# Point mutations in a minibinder against sigma-70 region 4

A helical glutamine stood out in the site on region 4 of Bacillota sigma-70, offering hydrogen bonds beside a largely hydrophobic surface. All structures and effects reported here came from a structure prediction model, not from measurement, and real binding may differ.

Target sequence: MSDKEFLILLSYLPYAKVRLATNMVSKQLGDINNEDEQKILFYRNMINKFDIAINTLTQYEKKLLFLRVFDGMKYNEISIRLGYASHSSVIRIMNEIIHKIKEAYENEI

Starting binder sequence: MSKYQKQMKSLFIFLKKVLKGLAAIINSPSPEAKELFKELIRIFKRGARKYKDLKKKEGESIEEVEEILSIFD

Co-folded model of the target and the binder:
């Protein structure tokens, strides 16, 4: 999987969490079918793999990742908030973070 | 239906509505939608804790509820 494709998959993590929560809550009332049960297993596995991969990061790296990927903050804003000299430094560090967590994600069974 | 079962059903319906709200705004780029998303997660977690408390009071397993709570950590 390319780094770009992985970034798209990672950007779906909040959606996967909402879908998992929805299916688990629906299961408590017996409102789901066998196909929905399989979706619970799929989302649980994907979220667990992301959790493991993201936890290979330092707290600083996690903060930078979350600002960029989940909060949607632009690189120039991140550079100002975190005290970088330029946004190009933030881009380089972010690319290294994305590659690191992609490798960890793909190496999970 | 017992009072416990009615409370659980009512709370479950509420939690589904909150999750529908989350799903509806999840891809919105606006700062207002991002703040609402965080607020809805807080509301969801508060409701899920009440669900856990009801199960605990009845002596039921809380393992699945703990998983639900952990989704948004």
């Amino acid at each position: 999987m390319s780094d770009k494709e992985f970034l798209i998959l990672l950007s779906y993590l909040p959606y996967a969490k909402v879908r998992l929560a929805t299916n688990m809550v629906s299961k408590q009332l017996g409102d789901i079918n066998n196909e929905d049960e399989q979706k619970i297993l799929f989302y649980r596995n994907m979220i667990n793999k992301f959790d493991i991969a993201i936890n290979t990061l330092t707290q600083y790296e996690k903060k930078l990742l979350f600002l960029r990927v989940f909060d949607g903050m632009k690189y120039n804003e991140i550079s100002i908030r975190l005290g970088y000299a330029s946004h190009s430094s933030v881009i380089r560090i972010m690319n290294e973070i994305i590659h690191k967590i992609k490798e960890a994600y793909e190496n999970e069974i | 239906m017992s009072k416990y079962q009615k409370q659980m059903k009512s709370l479950f319906i509420f939690l589904k509505k909150v999750l529908k709200g989350l799903a509806a705004i999840i891809n919105s780029p606006s700062p207002e939608a991002k703040e609402l998303f965080k607020e809805l997660i807080r509301i969801f977690k508060r409701g899920a804790r009440k669900y856990k408390d009801l199960k605990k009071k009845e002596g039921e397993s809380i393992e699945e509820v703990e998983e639900i709570l952990s989704i948004f950590d």

The 73-residue, three-helix binder covered the target surface from P14 to D31, including that glutamine, Q28. Each variant made one binder mutation in the working design, the best so far, which was initially the starting sequence.

## 1. E67L

Predicted affinity following E67L turned out essentially unchanged. In binder helix 3, E67 had rested against target M24 and formed a salt bridge with target R44. Leucine only grazed both, suggesting that the bridge was dispensable. Glutamate was retained.

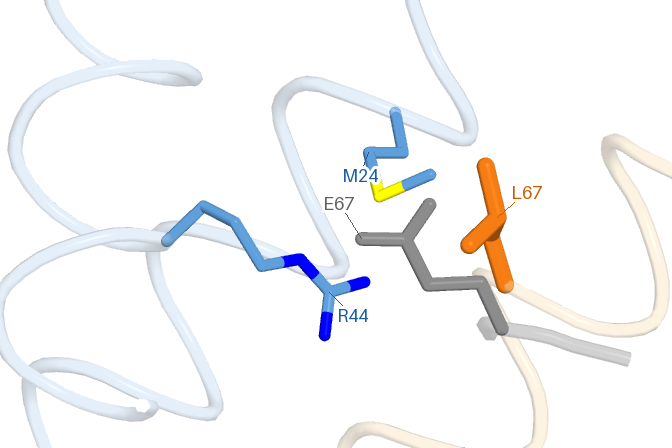
E67L, with the old side chain in gray, the new one in orange, and target M24 and R44 in blue. In every panel, a dashed line is a polar contact in that particular model; a bond that most other predictions lack is treated as absent in the text.

## 2. D73V

With D73V, the binder was predicted to grip the target about as well as before. Its C-terminal aspartate had only brushed target K17, and valine made no lasting contact, so there was probably little to lose. The mutation was not kept.

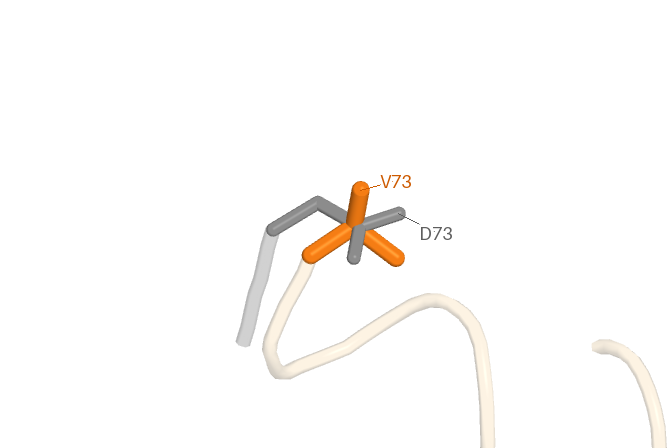
D73V, with no target residue near enough to be drawn.

## 3. I71T

With I71T, the binder ranked far below the working design in predicted binding. I71, in helix 3, had lain against target K17, L20 and A21, with a backbone hydrogen bond to K17. The variant could not be placed reliably and was discarded. The smaller, polar threonine probably covered this patch poorly.

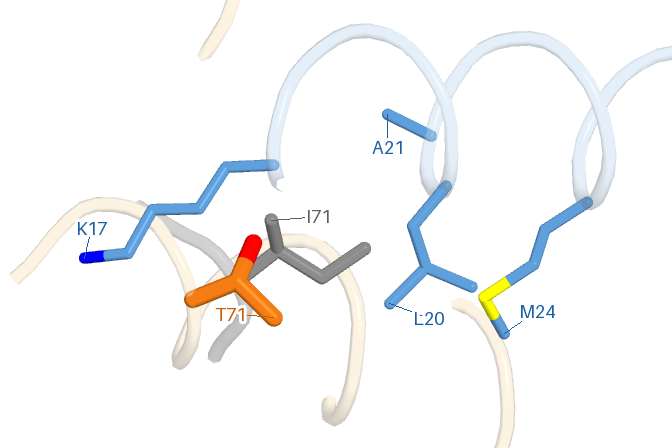
I71T with target K17, L20, A21 and M24.

## 4. E64W

Relative to the working design, E64W lowered the computed affinity. E64, in helix 3, had hydrogen-bonded to target Q28. Tryptophan may have been too bulky for this polar edge, although the modelled complex was too uncertain to show it. Glutamate stayed.

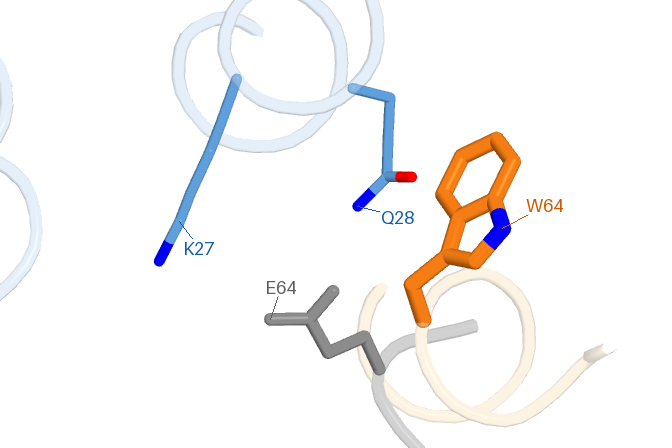
E64W with target K27 and Q28.

## 5. E67R

The E67R variant gave a loss of predicted affinity and was set aside. No dependable binding arrangement emerged. Where glutamate had touched target M24 and paired with target R44, arginine would have brought like charges together, a plausible source of repulsion.

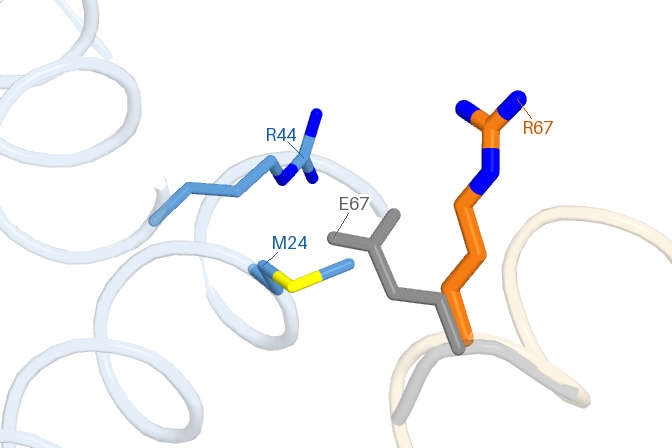
E67R with target M24 and R44.

## 6. E64I

Modelled affinity following E64I proved about the same. Isoleucine traded the hydrogen bond to target Q28 for packing against target M24 and Q28, while binder Y51 also lost its bond to Q28. The nonpolar contact may have offset these losses. The working design stood.

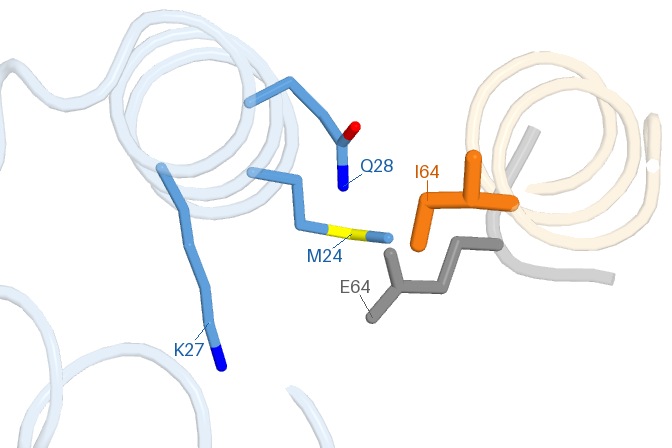
E64I with target M24, K27 and Q28.

## 7. E67W

With E67W, the binder was expected to grip the target less well. What replaced the glutamate's contacts with target M24 and R44 could not be resolved. Because leucine had been tolerated, the large ring was a likelier cause than the missing salt bridge. E67 remained.

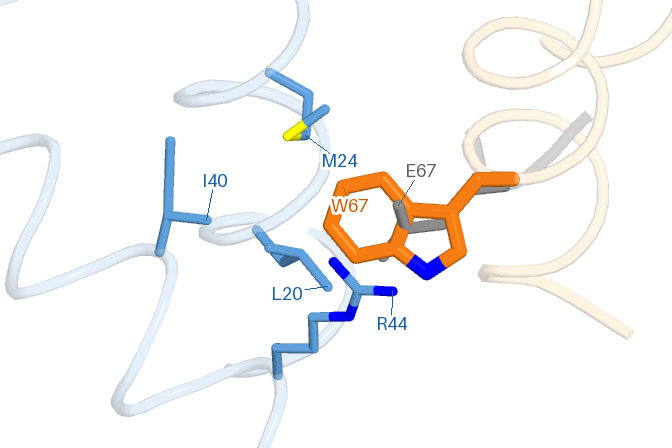
E67W with target L20, M24, I40 and R44.

## 8. D73Y

With D73Y, the binder fell below the working design in the predictions, and the mutation was dropped. Its placement on the target was uncertain. Losing the faint contact with target K17 had been harmless with valine, so the aromatic ring may have crowded the terminus.

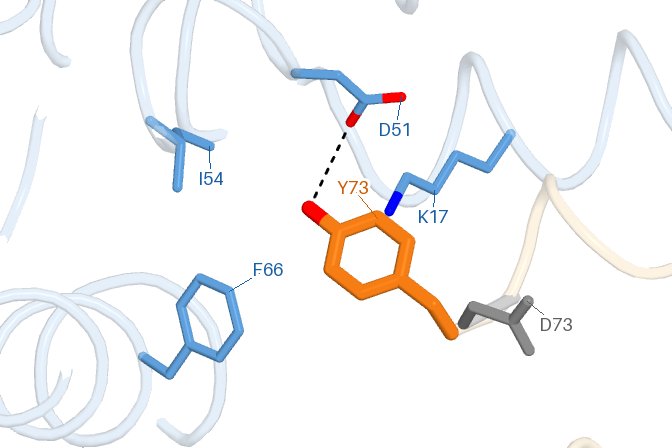
D73Y with target K17, D51, I54 and F66.

## 9. L19Y

Compared with the working design, L19Y reduced the predicted affinity. L19, in helix 1, had nestled among target A21, T22 and V25. Tyrosine yielded no trustworthy complex, perhaps because its ring and hydroxyl did not fit a space suited to leucine. Leucine was kept.

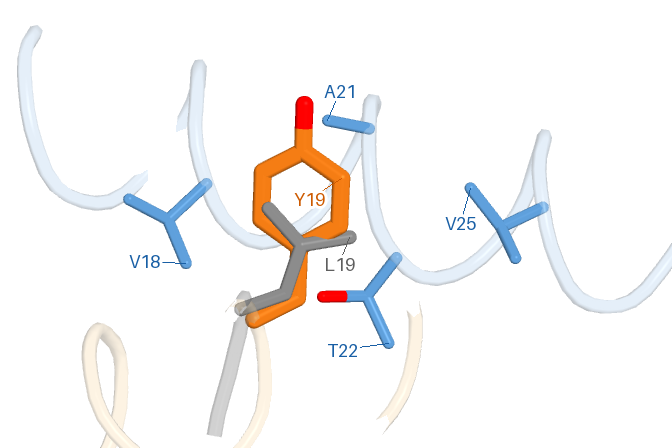
L19Y with target V18, A21, T22 and V25.

## 10. I26V

The I26V variant gave a large gain in predicted affinity and became the working design. In the loop after helix 1, valine met target P14 and Y15 as isoleucine had, and elsewhere binder K55 gained a hydrogen bond to target Q28. The shorter side chain may have let the binder seat better, but the contacts did not fully explain so large an effect.

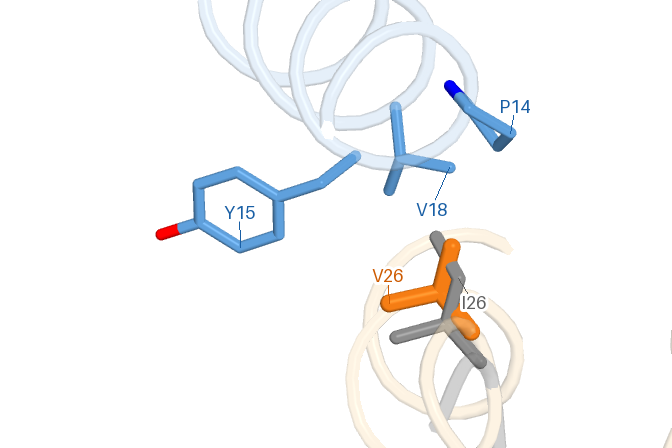
I26V with target P14, Y15 and V18.

## 11. K34I

Computed affinity following K34I turned out far lower. In the working design, K34 of helix 2 hydrogen-bonded to the backbone of target F70 and lay against target D71. Isoleucine scarcely reached either, which suggested that lysine's length and charged amine suited this acidic spot. Lysine was retained.

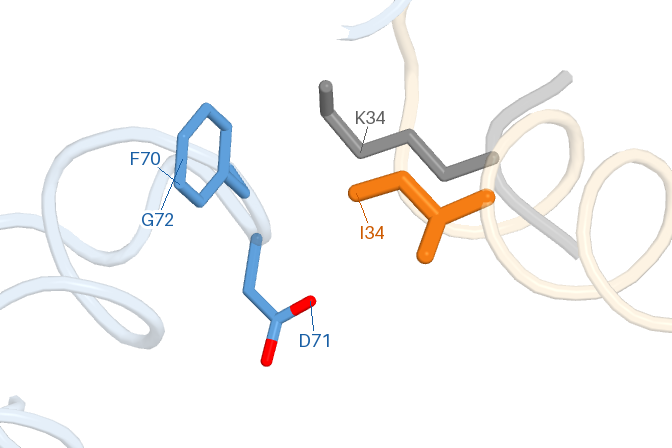
K34I with target F70, D71 and G72.

## 12. F12L

With F12L, the binder was predicted to grip the target better, and the mutation joined I26V in the working design. Leucine kept the helix 1 contacts with target V25, Q28 and L29, while binder K55 lost its hydrogen bond to Q28. A smaller aliphatic group may have fitted more comfortably, though the contacts alone gave no reason.

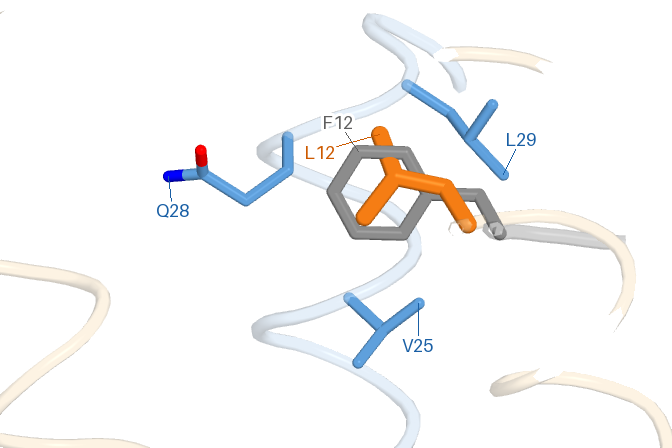
F12L with target V25, Q28 and L29.

## 13. K9Y

With K9Y, the binder ranked alongside the new working design in predicted binding. K9, in helix 1, had only skimmed target L29, whereas tyrosine settled against it, as did binder I13. The added packing brought no evident benefit, and the mutation was not adopted.

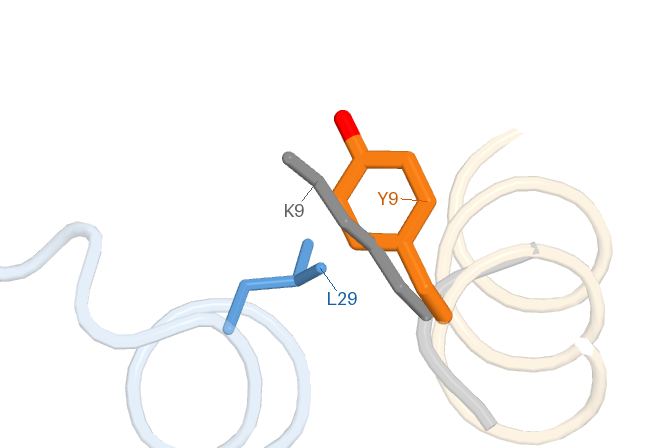
K9Y with target L29.

## 14. K9R

Relative to the working design, K9R neither raised nor lowered the modelled affinity. Arginine preserved the positive charge and made fuller contact with target L29, again suggesting that packing from this position counted for little. Lysine stayed.

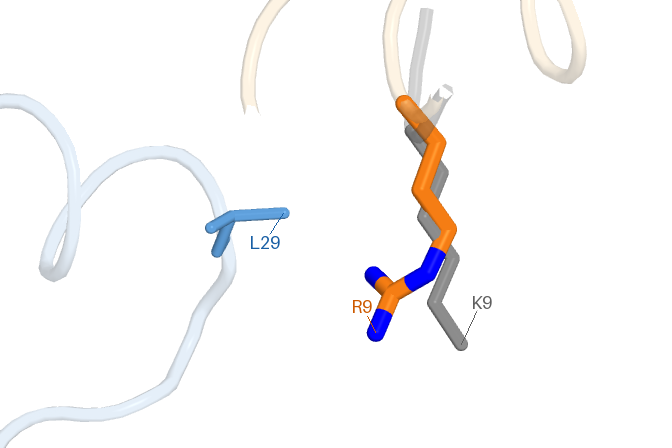
K9R with target L29.

## 15. F72I

The F72I variant showed a loss of predicted affinity and was rejected. In the binder's C-terminal loop, isoleucine still met target V18 and A21 but no longer K17. Binder K34 also lost its hold on target F70 and D71, and binder F44 parted from target V25. The phenyl ring may therefore have helped to seat the wider interface.

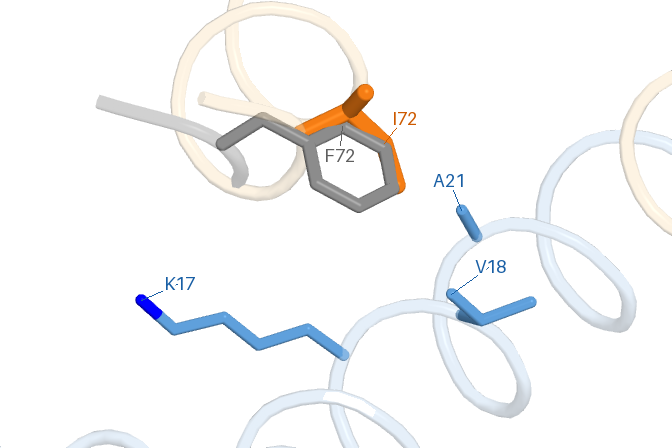
F72I with target K17, V18 and A21.

## 16. L22A

Predicted affinity following L22A was about unchanged. Alanine maintained this helix 1 contact with target V18, binder L19 shifted from target V25 to V18, and binder K55 regained its hydrogen bond to target Q28. These adjustments may have compensated for the smaller side chain. Leucine remained in the working design.

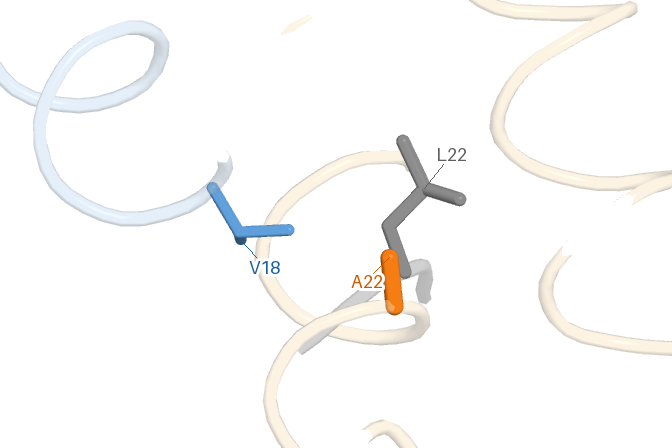
L22A with target V18.

## 17. E39K

With E39K, the binder was expected to hold the target about equally well. Neither side chain at this helix 2 position engaged the target consistently, which probably explained why charge reversal was tolerated. It was not carried forward.

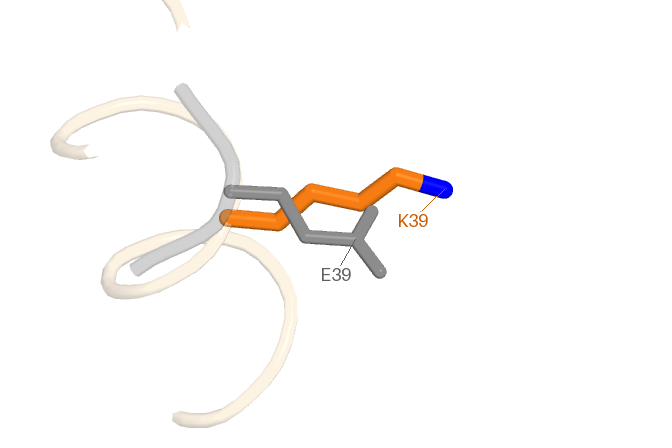
E39K, with no target residue close enough to be shown.

## 18. K9D

With K9D, the binder stood level with the working design in the predictions. Aspartate, like lysine, made only glancing contact with target L29. Position 9 thus appeared indifferent to charge as well as size, and was left as lysine.

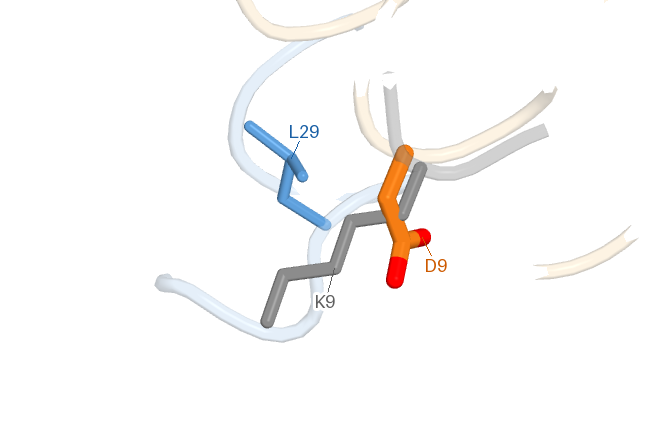
K9D with target L29.

## 19. Y51F

The Y51F variant gave parity in predicted affinity and was not taken up. In helix 2, the ring still leaned on target Q28, but removing the hydroxyl abolished their hydrogen bond. Binder K55 bonded to Q28 instead, possibly making up the difference.

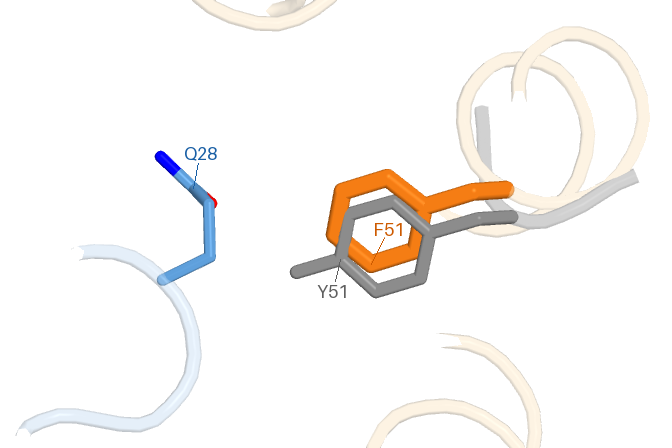
Y51F with target Q28.

## Final design and preferences of the target

The best design overall combined I26V and F12L. It ranked far above the start in predicted binding, and its interface was modelled with confidence.

Final binder sequence: MSKYQKQMKSLLIFLKKVLKGLAAIVNSPSPEAKELFKELIRIFKRGARKYKDLKKKEGESIEEVEEILSIFD

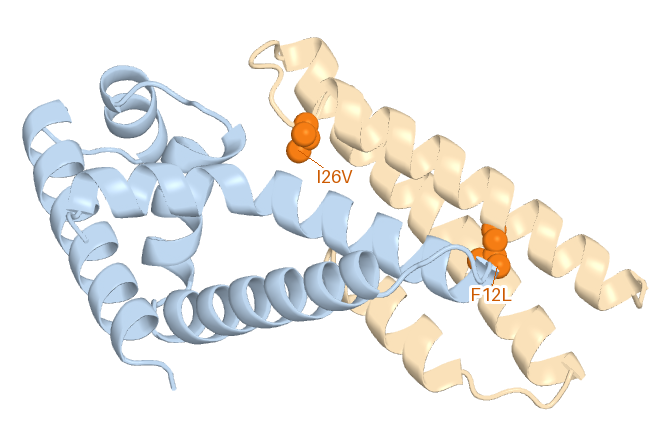
The final complex, with the target in pale blue, the binder in pale orange, and the mutated binder side chains L12 and V26 as orange spheres.

The predictions favored closely fitted hydrophobic side chains along the target's helical surface: binder V26 at target P14 and Y15, binder L19 at target A21, T22 and V25, and binder L12 at target V25, Q28 and L29. The larger residue compared at each position fared worse. Near the binder's C-terminus, by contrast, they favored keeping the nonpolar bulk of I71 and the ring of F72 around target K17 and A21, and disfavored smaller replacements.

Among polar residues, the clearest predicted preference was for binder K34, long and positively charged, beside target F70 and D71. Individual hydrogen bonds to target Q28 and the salt bridge to target R44 appeared replaceable, and binder positions 9, 22, 39 and 51 tolerated the mutations tried. The predictions argued against large aromatic residues at binder positions 19, 64, 67 and 73, and against a positive charge facing target R44.